The target was a thioesterase from Porphyromonas.

Target sequence: MAPKSYLYISPTLIVRDYECDIQGVVNHANYLHYMEHARHQFLRIIGDSFSSKHGEGFDMFVTHAELDYHRSLRSDDTFVIGVTIDRKGPLLVVDEDVIRESDGVVVCSGRVHVAGVQDGRLTRGEYFDILMDYCDKHLKPLPFPCPSH

Starting minibinder sequence: MSAREVAEAVLRFLDENGFDIRNAELDIISDEDISIDLPNMNVGVLKDGEDWEVFVLLPDGGILQIARVREADDGSVVVEPDENAEEAARRQ

Predicted complex (target, then binder):
């Protein structure tokens, strides 16, 4: 399987004990929290934030989420989140892979659809076009696992 | 199909599916972007390639896709309901 390239790879995260269930593995709902965290960090890297856009009357809503759980994370495991983005009509599609650092395995694959709302009205996704254009000009795809290090 | 034709088809769809359109405010923002303001929700009709997607923004901030609009082979405008349309009408 060819290495997957990501537009953004999060800083290293470590599983916290309270994120795990009685079986000692990360509760399935916490993967959504990890993915949301990665989206917020991604937006900040490009010079925006959810709070600043909200202050401008622009809000972004997740309208659909899909997750596939492949492996488990346990307390003290470290992981990163690889992010790719694309468009689907008026929506932004964000793919978020949770990658265990010890072996480079994608433990959870997520996909969300994001809609933009400006002053109480759905937008055509003009902000997402600006976002995509900025990324094309300023970011290079990052392979993971890295083929040379 | 034109944005006007899409807007008219969506208004008929809304009426037929239990949405209150009596005081609807239609705004054809562009040939890819239509907004229909109902008393308690906004209906966004947004072009996606050759088709259009119909979303509702509910008063509680919920967003549901309720239909797609496409052109049939005979040139007629077809509104294909999503399973969420009935729920959205109940929540207006």
């Amino acid at each position: 399987m060819a290495p997957k390239s990501y537009l953004y790879i999060s800083p290293t995260l470590i599983v916290r004990d309270y994120e795990c269930d009685i079986q000692g593995v990360v509760n399935h709902a916490n993967y959504l929290h990890y993915m949301e965290h990665a989206r917020h960090q991604f937006l900040r890297i490009i010079g925006d934030s959810f709070s600043s856009k909200h202050g401008e009357g622009f809000d972004m809503f997740v309208t659909h989420a899909e997750l596939d759980y492949h492996r488990s994370l346990r307390s003290d495991d470290t992981f990163v989140i690889g992010v790719t983005i694309d468009r689907k009509g008026p929506l932004l599609v964000v793919d978020e892979d949770v990658i265990r650092e010890s072996d480079g395995v994608v433990v959870c694959s997520g996909r969300v659809h994001v809609a933009g709302v400006q002053d109480g009205r759905l937008t055509r996704g003009e902000y997402f076009d600006i976002l995509m254009d900025y990324c094309d000009k300023h970011l290079k795809p990052l392979p993971f696992p890295c083929p040379s290090h | 199909m034109s944005a006007r034709e899409v807007a008219e088809a969506v208004l008929r769809f809304l009426d037929e599916n239990g949405f209150d359109i009596r005081n609807a405010e239609l705004d054809i923002i562009s040939d890819e972007d239509i907004s229909i303001d109902l008393p308690n929700m906004n209906v966004g009709v947004l072009k996606d390639g050759e088709d259009w997607e119909v979303f509702v923004l509910l008063p509680d901030g919920g967003i549901l896709q309720i239909a797609r609009v496409r052109e049939a082979d005979d040139g007629s405008v077809v509104v294909e309901p999503d399973e969420n349309a009935e729920e959205a009408a109940r929540r207006q």

All structures and binding outcomes here were computed, and none was measured.

## Design 1: Glu32His + Phe55Ile + Leu57Tyr

Making Glu32His + Phe55Ile + Leu57Tyr in the starting binder decreased predicted affinity. Originally, the binder's loop residue Glu32 formed a salt bridge with target Arg124. On binder strand 4, Phe55 rested against target Pro90 and Leu122, and Leu57 against target Val117 and Gly120. The variant could not be placed reliably on the target, and the loss could not be assigned to any one substitution. The starting binder remained the working design.

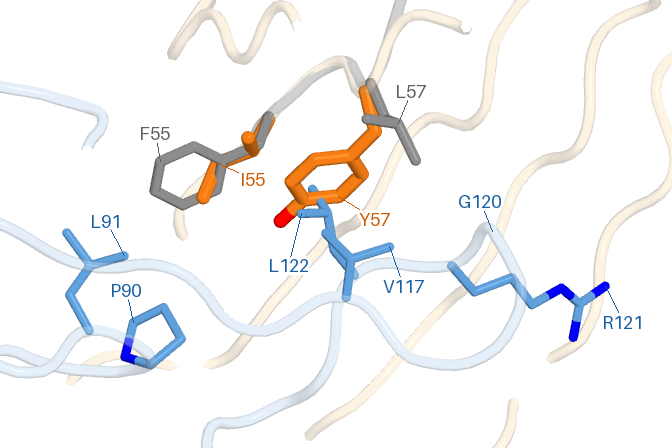
Leu57Tyr and Phe55Ile are laid onto the earlier design's pose near target Pro90, Val117, Gly120 and Leu122, with old side chains gray, new ones orange and target residues blue. Dashes in these pictures mark polar contacts in a single prediction; only those that persist from model to model count as bonds in the text.

## Design 2: Leu57Asn

Predicted affinity decreased with Leu57Asn alone. Leucine had given target Val117 and Gly120 a nonpolar surface to lie against. Asparagine is similar in size, but its amide needs hydrogen-bond partners, which a valine side chain cannot supply. That mismatch was a plausible cause, although the variant gave no dependable complex to inspect.

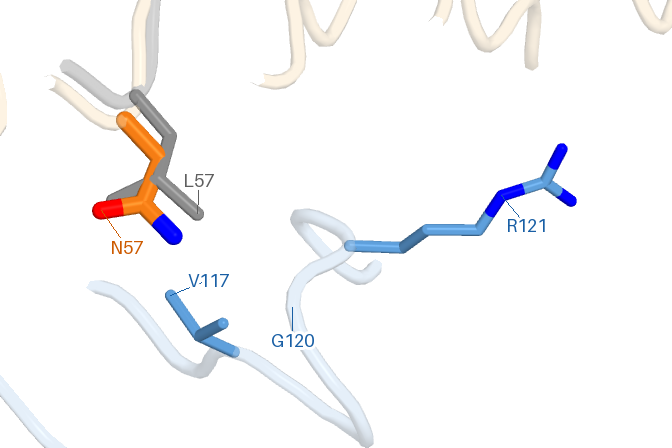
Leu57Asn is shown with target Val117, Gly120 and Arg121.

## Design 3: Ile29Leu + Glu53Asp + Leu57Gln

The combination Ile29Leu + Glu53Asp + Leu57Gln decreased predicted affinity and left the binding geometry uncertain. Binder Ile29, on strand 1, had only grazed target Arg121, and Glu53, on strand 4, had only grazed target Gly89 and Pro90. Since those two substitutions were conservative and peripheral, suspicion fell on another polar amide replacing Leu57, but this design did not isolate it.

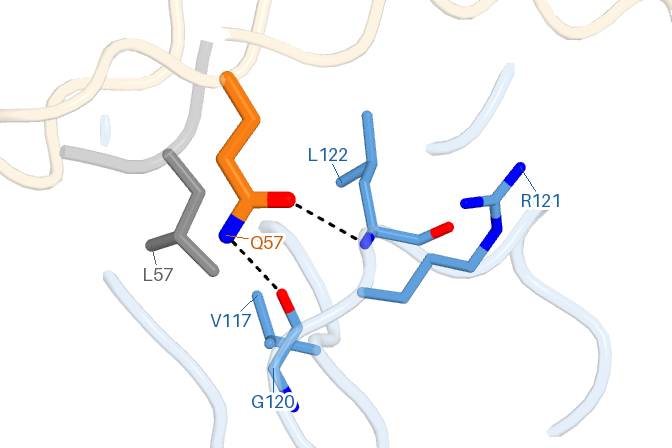
Leu57Gln appears beside target Val117, Gly120, Arg121 and Leu122.

## Design 4: Asp37Tyr

With Asp37Tyr, on binder strand 2, predicted affinity decreased. The aspartate had formed a salt bridge with target Arg121, which a neutral tyrosine cannot reproduce. No trustworthy pose emerged, so the cost may have come from the lost charge, the added bulk or both.

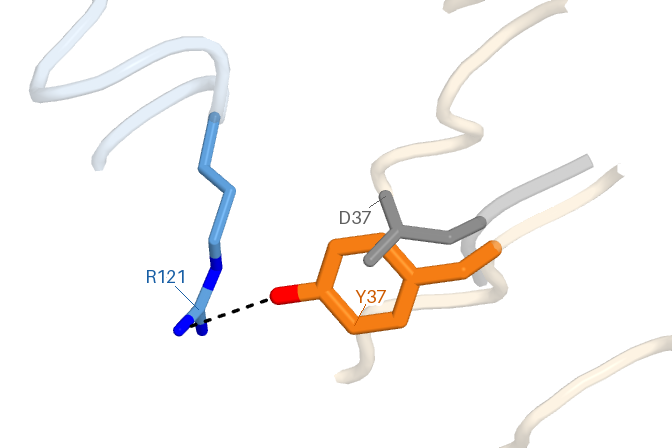
Asp37Tyr is shown next to target Arg121.

## Design 5: Glu32Thr

Glu32Thr left predicted affinity about the same. The glutamate had lain against target Arg124 and paired with its charge, whereas threonine hardly reached it. Binder Phe55 also lost its contact with target Pro90. The salt bridge therefore seemed dispensable here, perhaps because water competes well for a charge on a loop. The substitution was not kept.

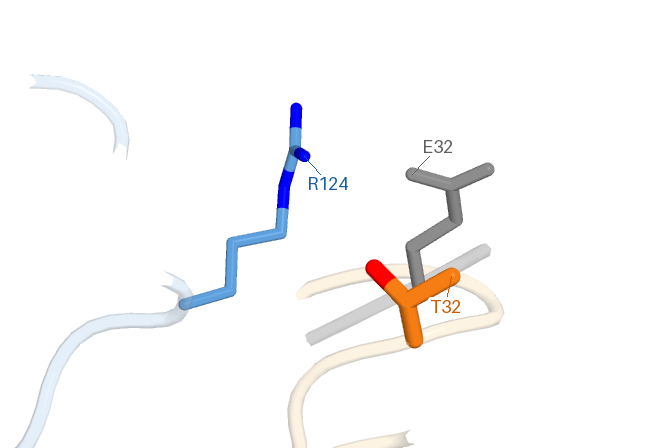
Glu32Thr is drawn with target Arg124.

## Design 6: Phe55Trp

Predicted affinity increased with Phe55Trp. The tryptophan, on strand 4, retained the phenylalanine's contacts with target Pro90 and Leu122 and also reached Leu91. Its larger ring system probably covered more of this nonpolar patch. Elsewhere, binder Glu32 stopped packing against target Arg124, though their salt bridge remained. This variant became the working design.

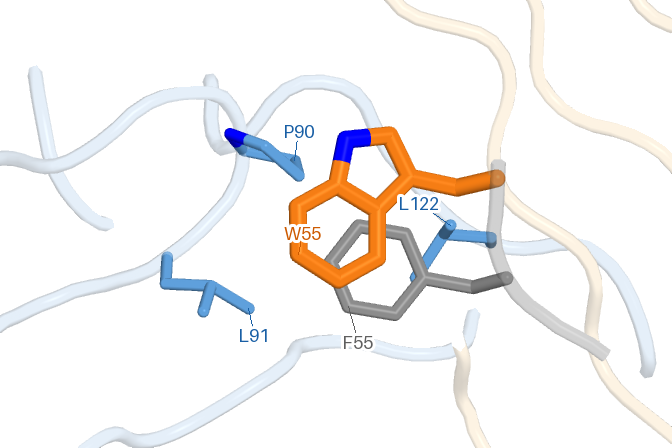
Phe55Trp is shown among target Pro90, Leu91 and Leu122.

## Design 7: Asp33Thr + Asn42Gly + Glu53Asn

Adding Asp33Thr + Asn42Gly + Glu53Asn decreased predicted affinity, and the model no longer settled on a convincing complex. Binder Asp33, on strand 2, had leaned on target Arg124 while sitting near the like charge of target Glu126. Asn42, on strand 3, had contacted target Arg121 and hydrogen-bonded to the backbone of target Leu122, while Glu53 was marginal. Any relief from charge repulsion was apparently outweighed, possibly by losing the asparagine side chain or by putting flexible glycine in a strand. The individual effects could not be separated.

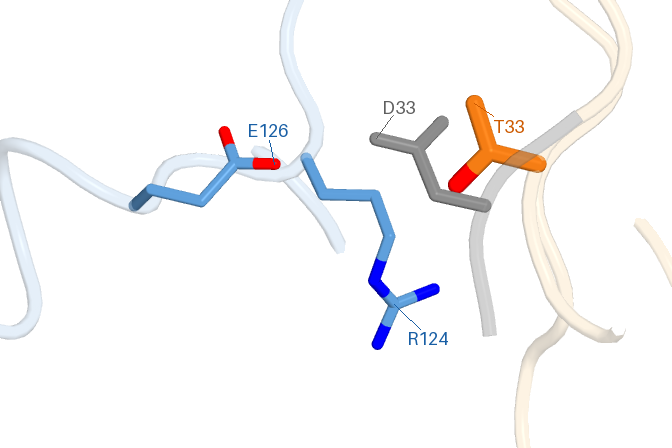
Asp33Thr appears with target Arg124 and Glu126.

## Design 8: Leu46Phe

Leu46Phe, on binder strand 3, produced a large increase in predicted affinity. In the working design, leucine touched target Pro90 and Arg124. Phenylalanine kept these and extended to target Leu122 and Thr123, which leucine had also reached in the starting complex. The broad, flat ring probably filled the space between these target loops more fully. It was carried forward alongside Trp55.

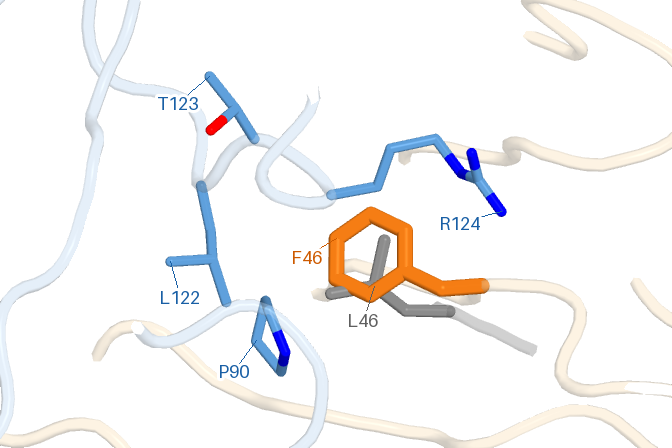
Leu46Phe is shown with target Pro90, Leu122, Thr123 and Arg124.

## Design 9: Glu32Tyr + Asn42Trp + Phe46Tyr

Predicted affinity decreased sharply with Glu32Tyr + Asn42Trp + Phe46Tyr. Together they removed the charge that paired with target Arg124, replaced the amide bonded to the target Leu122 backbone with a bulky ring, and added a hydroxyl to the ring lying against target Pro90 and Leu122. Crowding or an unsatisfied polar group could have contributed, but with no reliable structure and simultaneous changes, the cause stayed unresolved.

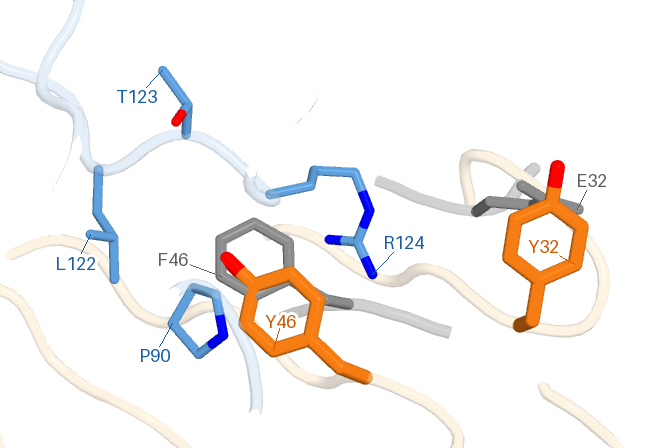
Phe46Tyr and Glu32Tyr are drawn near target Pro90, Leu122, Thr123 and Arg124.

## Design 10: Phe46Met

Phe46Met decreased predicted affinity. Methionine still reached target Pro90, Leu122 and Arg124, but no longer Thr123. With both leucine and methionine trailing phenylalanine, hydrophobicity alone seemed insufficient, and the shape and rigidity of the ring probably mattered.

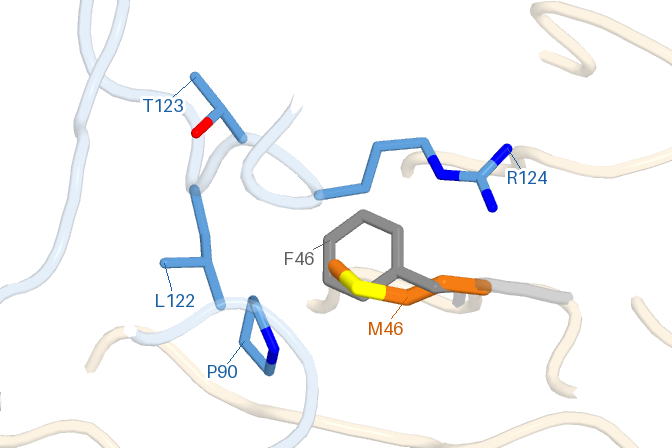
Phe46Met appears among target Pro90, Leu122, Thr123 and Arg124.

## Design 11: Asn42Thr

A decrease in predicted affinity followed Asn42Thr. Asparagine had lain along target Arg121 and bonded to the backbone of target Leu122. The shorter, branched threonine gave up both contacts and bonded to the backbone of target Gly120 instead. The new hydrogen bond apparently did not make up for what the longer amide had provided.

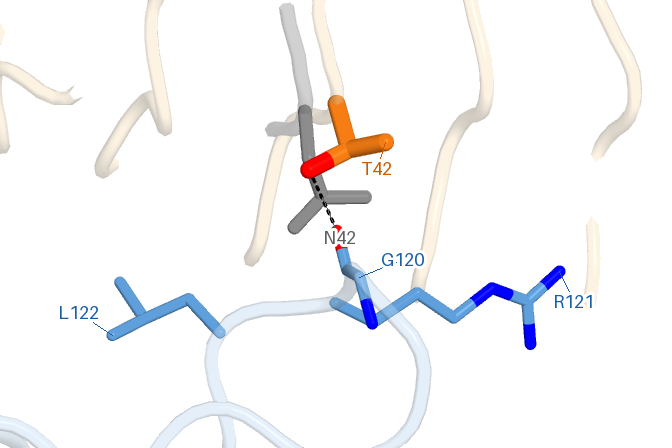
Asn42Thr is shown beside target Gly120, Arg121 and Leu122.

## Design 12: Leu57Glu

Leu57Glu caused a large decrease in predicted affinity. Leucine had nestled against target Val117, whereas glutamate made only glancing contact with target Val117, Gly120 and Leu122. The likely costs were lost packing and a charge placed beside nonpolar side chains. This agreed with the earlier losses in designs carrying asparagine, glutamine or tyrosine here, all more polar than leucine.

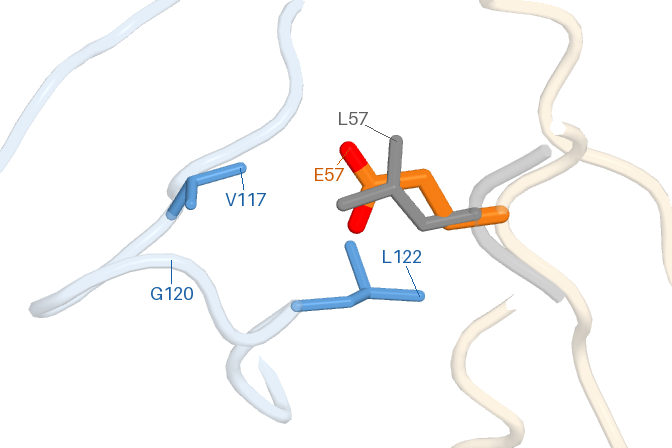
Leu57Glu is drawn with target Val117, Gly120 and Leu122.

## Design 13: Gly61Tyr

Predicted affinity was essentially unchanged by Gly61Tyr, on binder strand 5. Neither residue made a consistent contact with the target, so the added ring apparently had nothing to pack against. The working design kept its glycine.

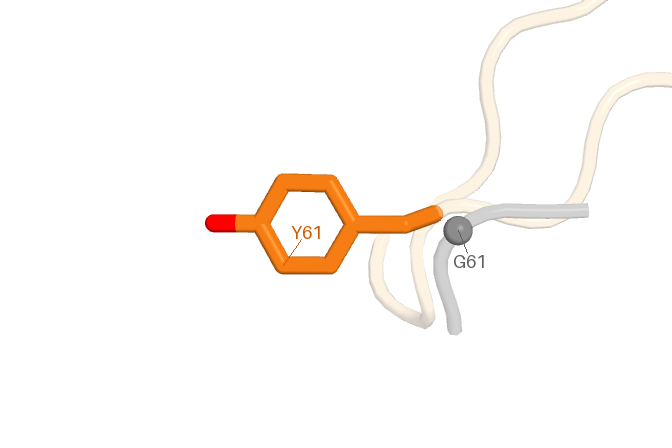
Gly61Tyr is shown with no target residue close enough to be drawn.

## Design 14: Asp27Ser

With Asp27Ser, on binder strand 1, predicted affinity held roughly steady. A hydrogen bond from serine replaced the salt bridge to target Arg121, and binder Ser35 lost its own hydrogen bond to that arginine. Binder Asp37 may have supplied enough charge pairing to make a second acid optional. The substitution was not carried forward.

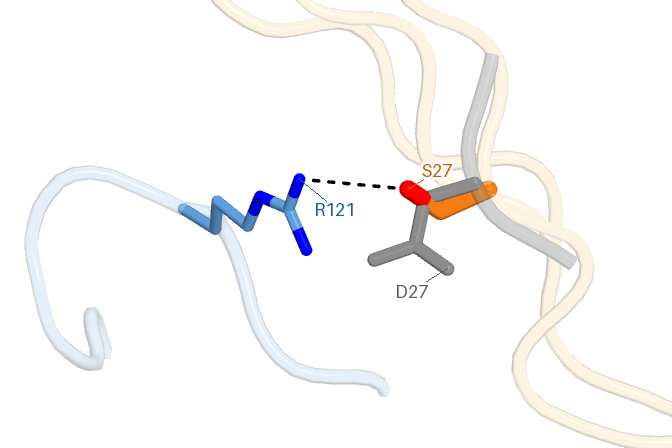
Asp27Ser appears next to target Arg121.

## Design 15: Glu32Asp + Ser35Lys + Ile63Val

Glu32Asp + Ser35Lys + Ile63Val increased predicted affinity. Binder Asp32 preserved the salt bridge with target Arg124 and added packing and a backbone hydrogen bond to it. On strand 2, Lys35 stayed against target Arg121 but traded the serine's hydrogen bond to that residue for one to the target Leu122 backbone. On strand 5, binder Val63 touched target Thr63 and Leu122, just as isoleucine had. Closer engagement of the target loop may have explained the gain, but no substitution could be credited alone. All three entered the working design.

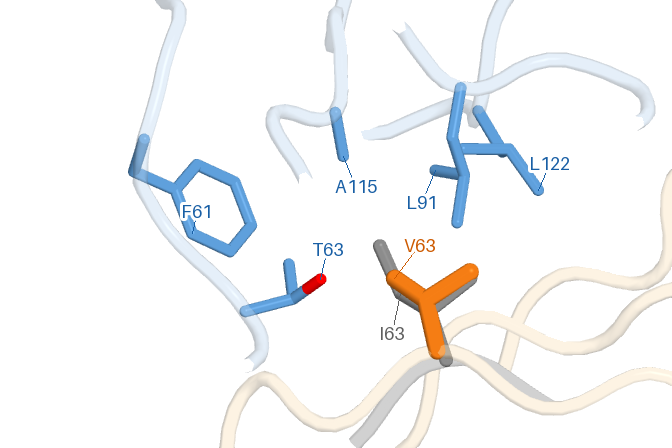
Binder Ile63Val is shown with target Phe61, Thr63, Leu91, Ala115 and Leu122.

## The resulting binder

Design 15 ranked best overall, with predicted affinity far above the start and a confidently modelled interface. It carried Glu32Asp + Ser35Lys + Leu46Phe + Phe55Trp + Ile63Val.

Final sequence: MSAREVAEAVLRFLDENGFDIRNAELDIISDDDIKIDLPNMNVGVFKDGEDWEVWVLLPDGGVLQIARVREADDGSVVVEPDENAEEAARRQ

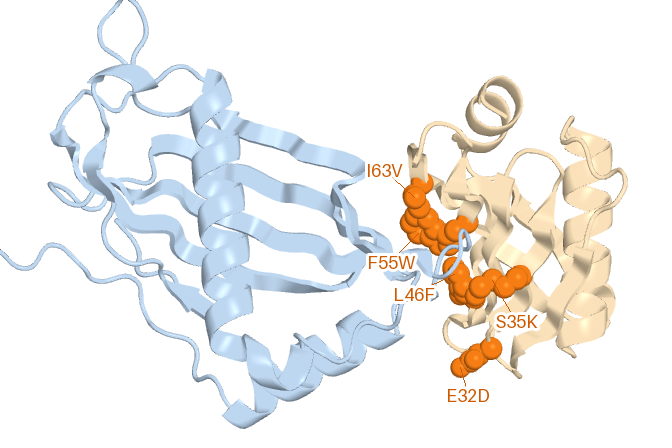
The whole final complex is shown with the target pale blue, the binder pale orange and the side chains that differ from the start as orange spheres.

## What the predictions favored

The predictions favored a nonpolar binder face against target Pro90, Leu91, Val117 and Leu122. The clearest gains came from phenylalanine at binder position 46 and tryptophan at 55, which in the final complex lay over target Gly89, Pro90 and Leu91. Leucine was the best residue tried at 57, and either isoleucine or valine maintained the contacts at 63.

Around that face, they favored polar partners for the target loop from Arg121 to Arg124, especially binder Asp37 for its salt bridge and Asn42 for its bond to the target backbone. Binder Asp32 and Lys35 were supported only as a set with Val63, and the salt bridges from positions 27 and 32 could each be lost with little predicted effect.

The predictions argued against polar or charged residues at binder position 57, leucine or methionine in place of Phe46, and tyrosine in place of Asp37. Every design that replaced Asn42 also lost predicted affinity, though only threonine was tested alone. Aromatic bulk at position 61, with no steady contact to the target, brought no predicted benefit.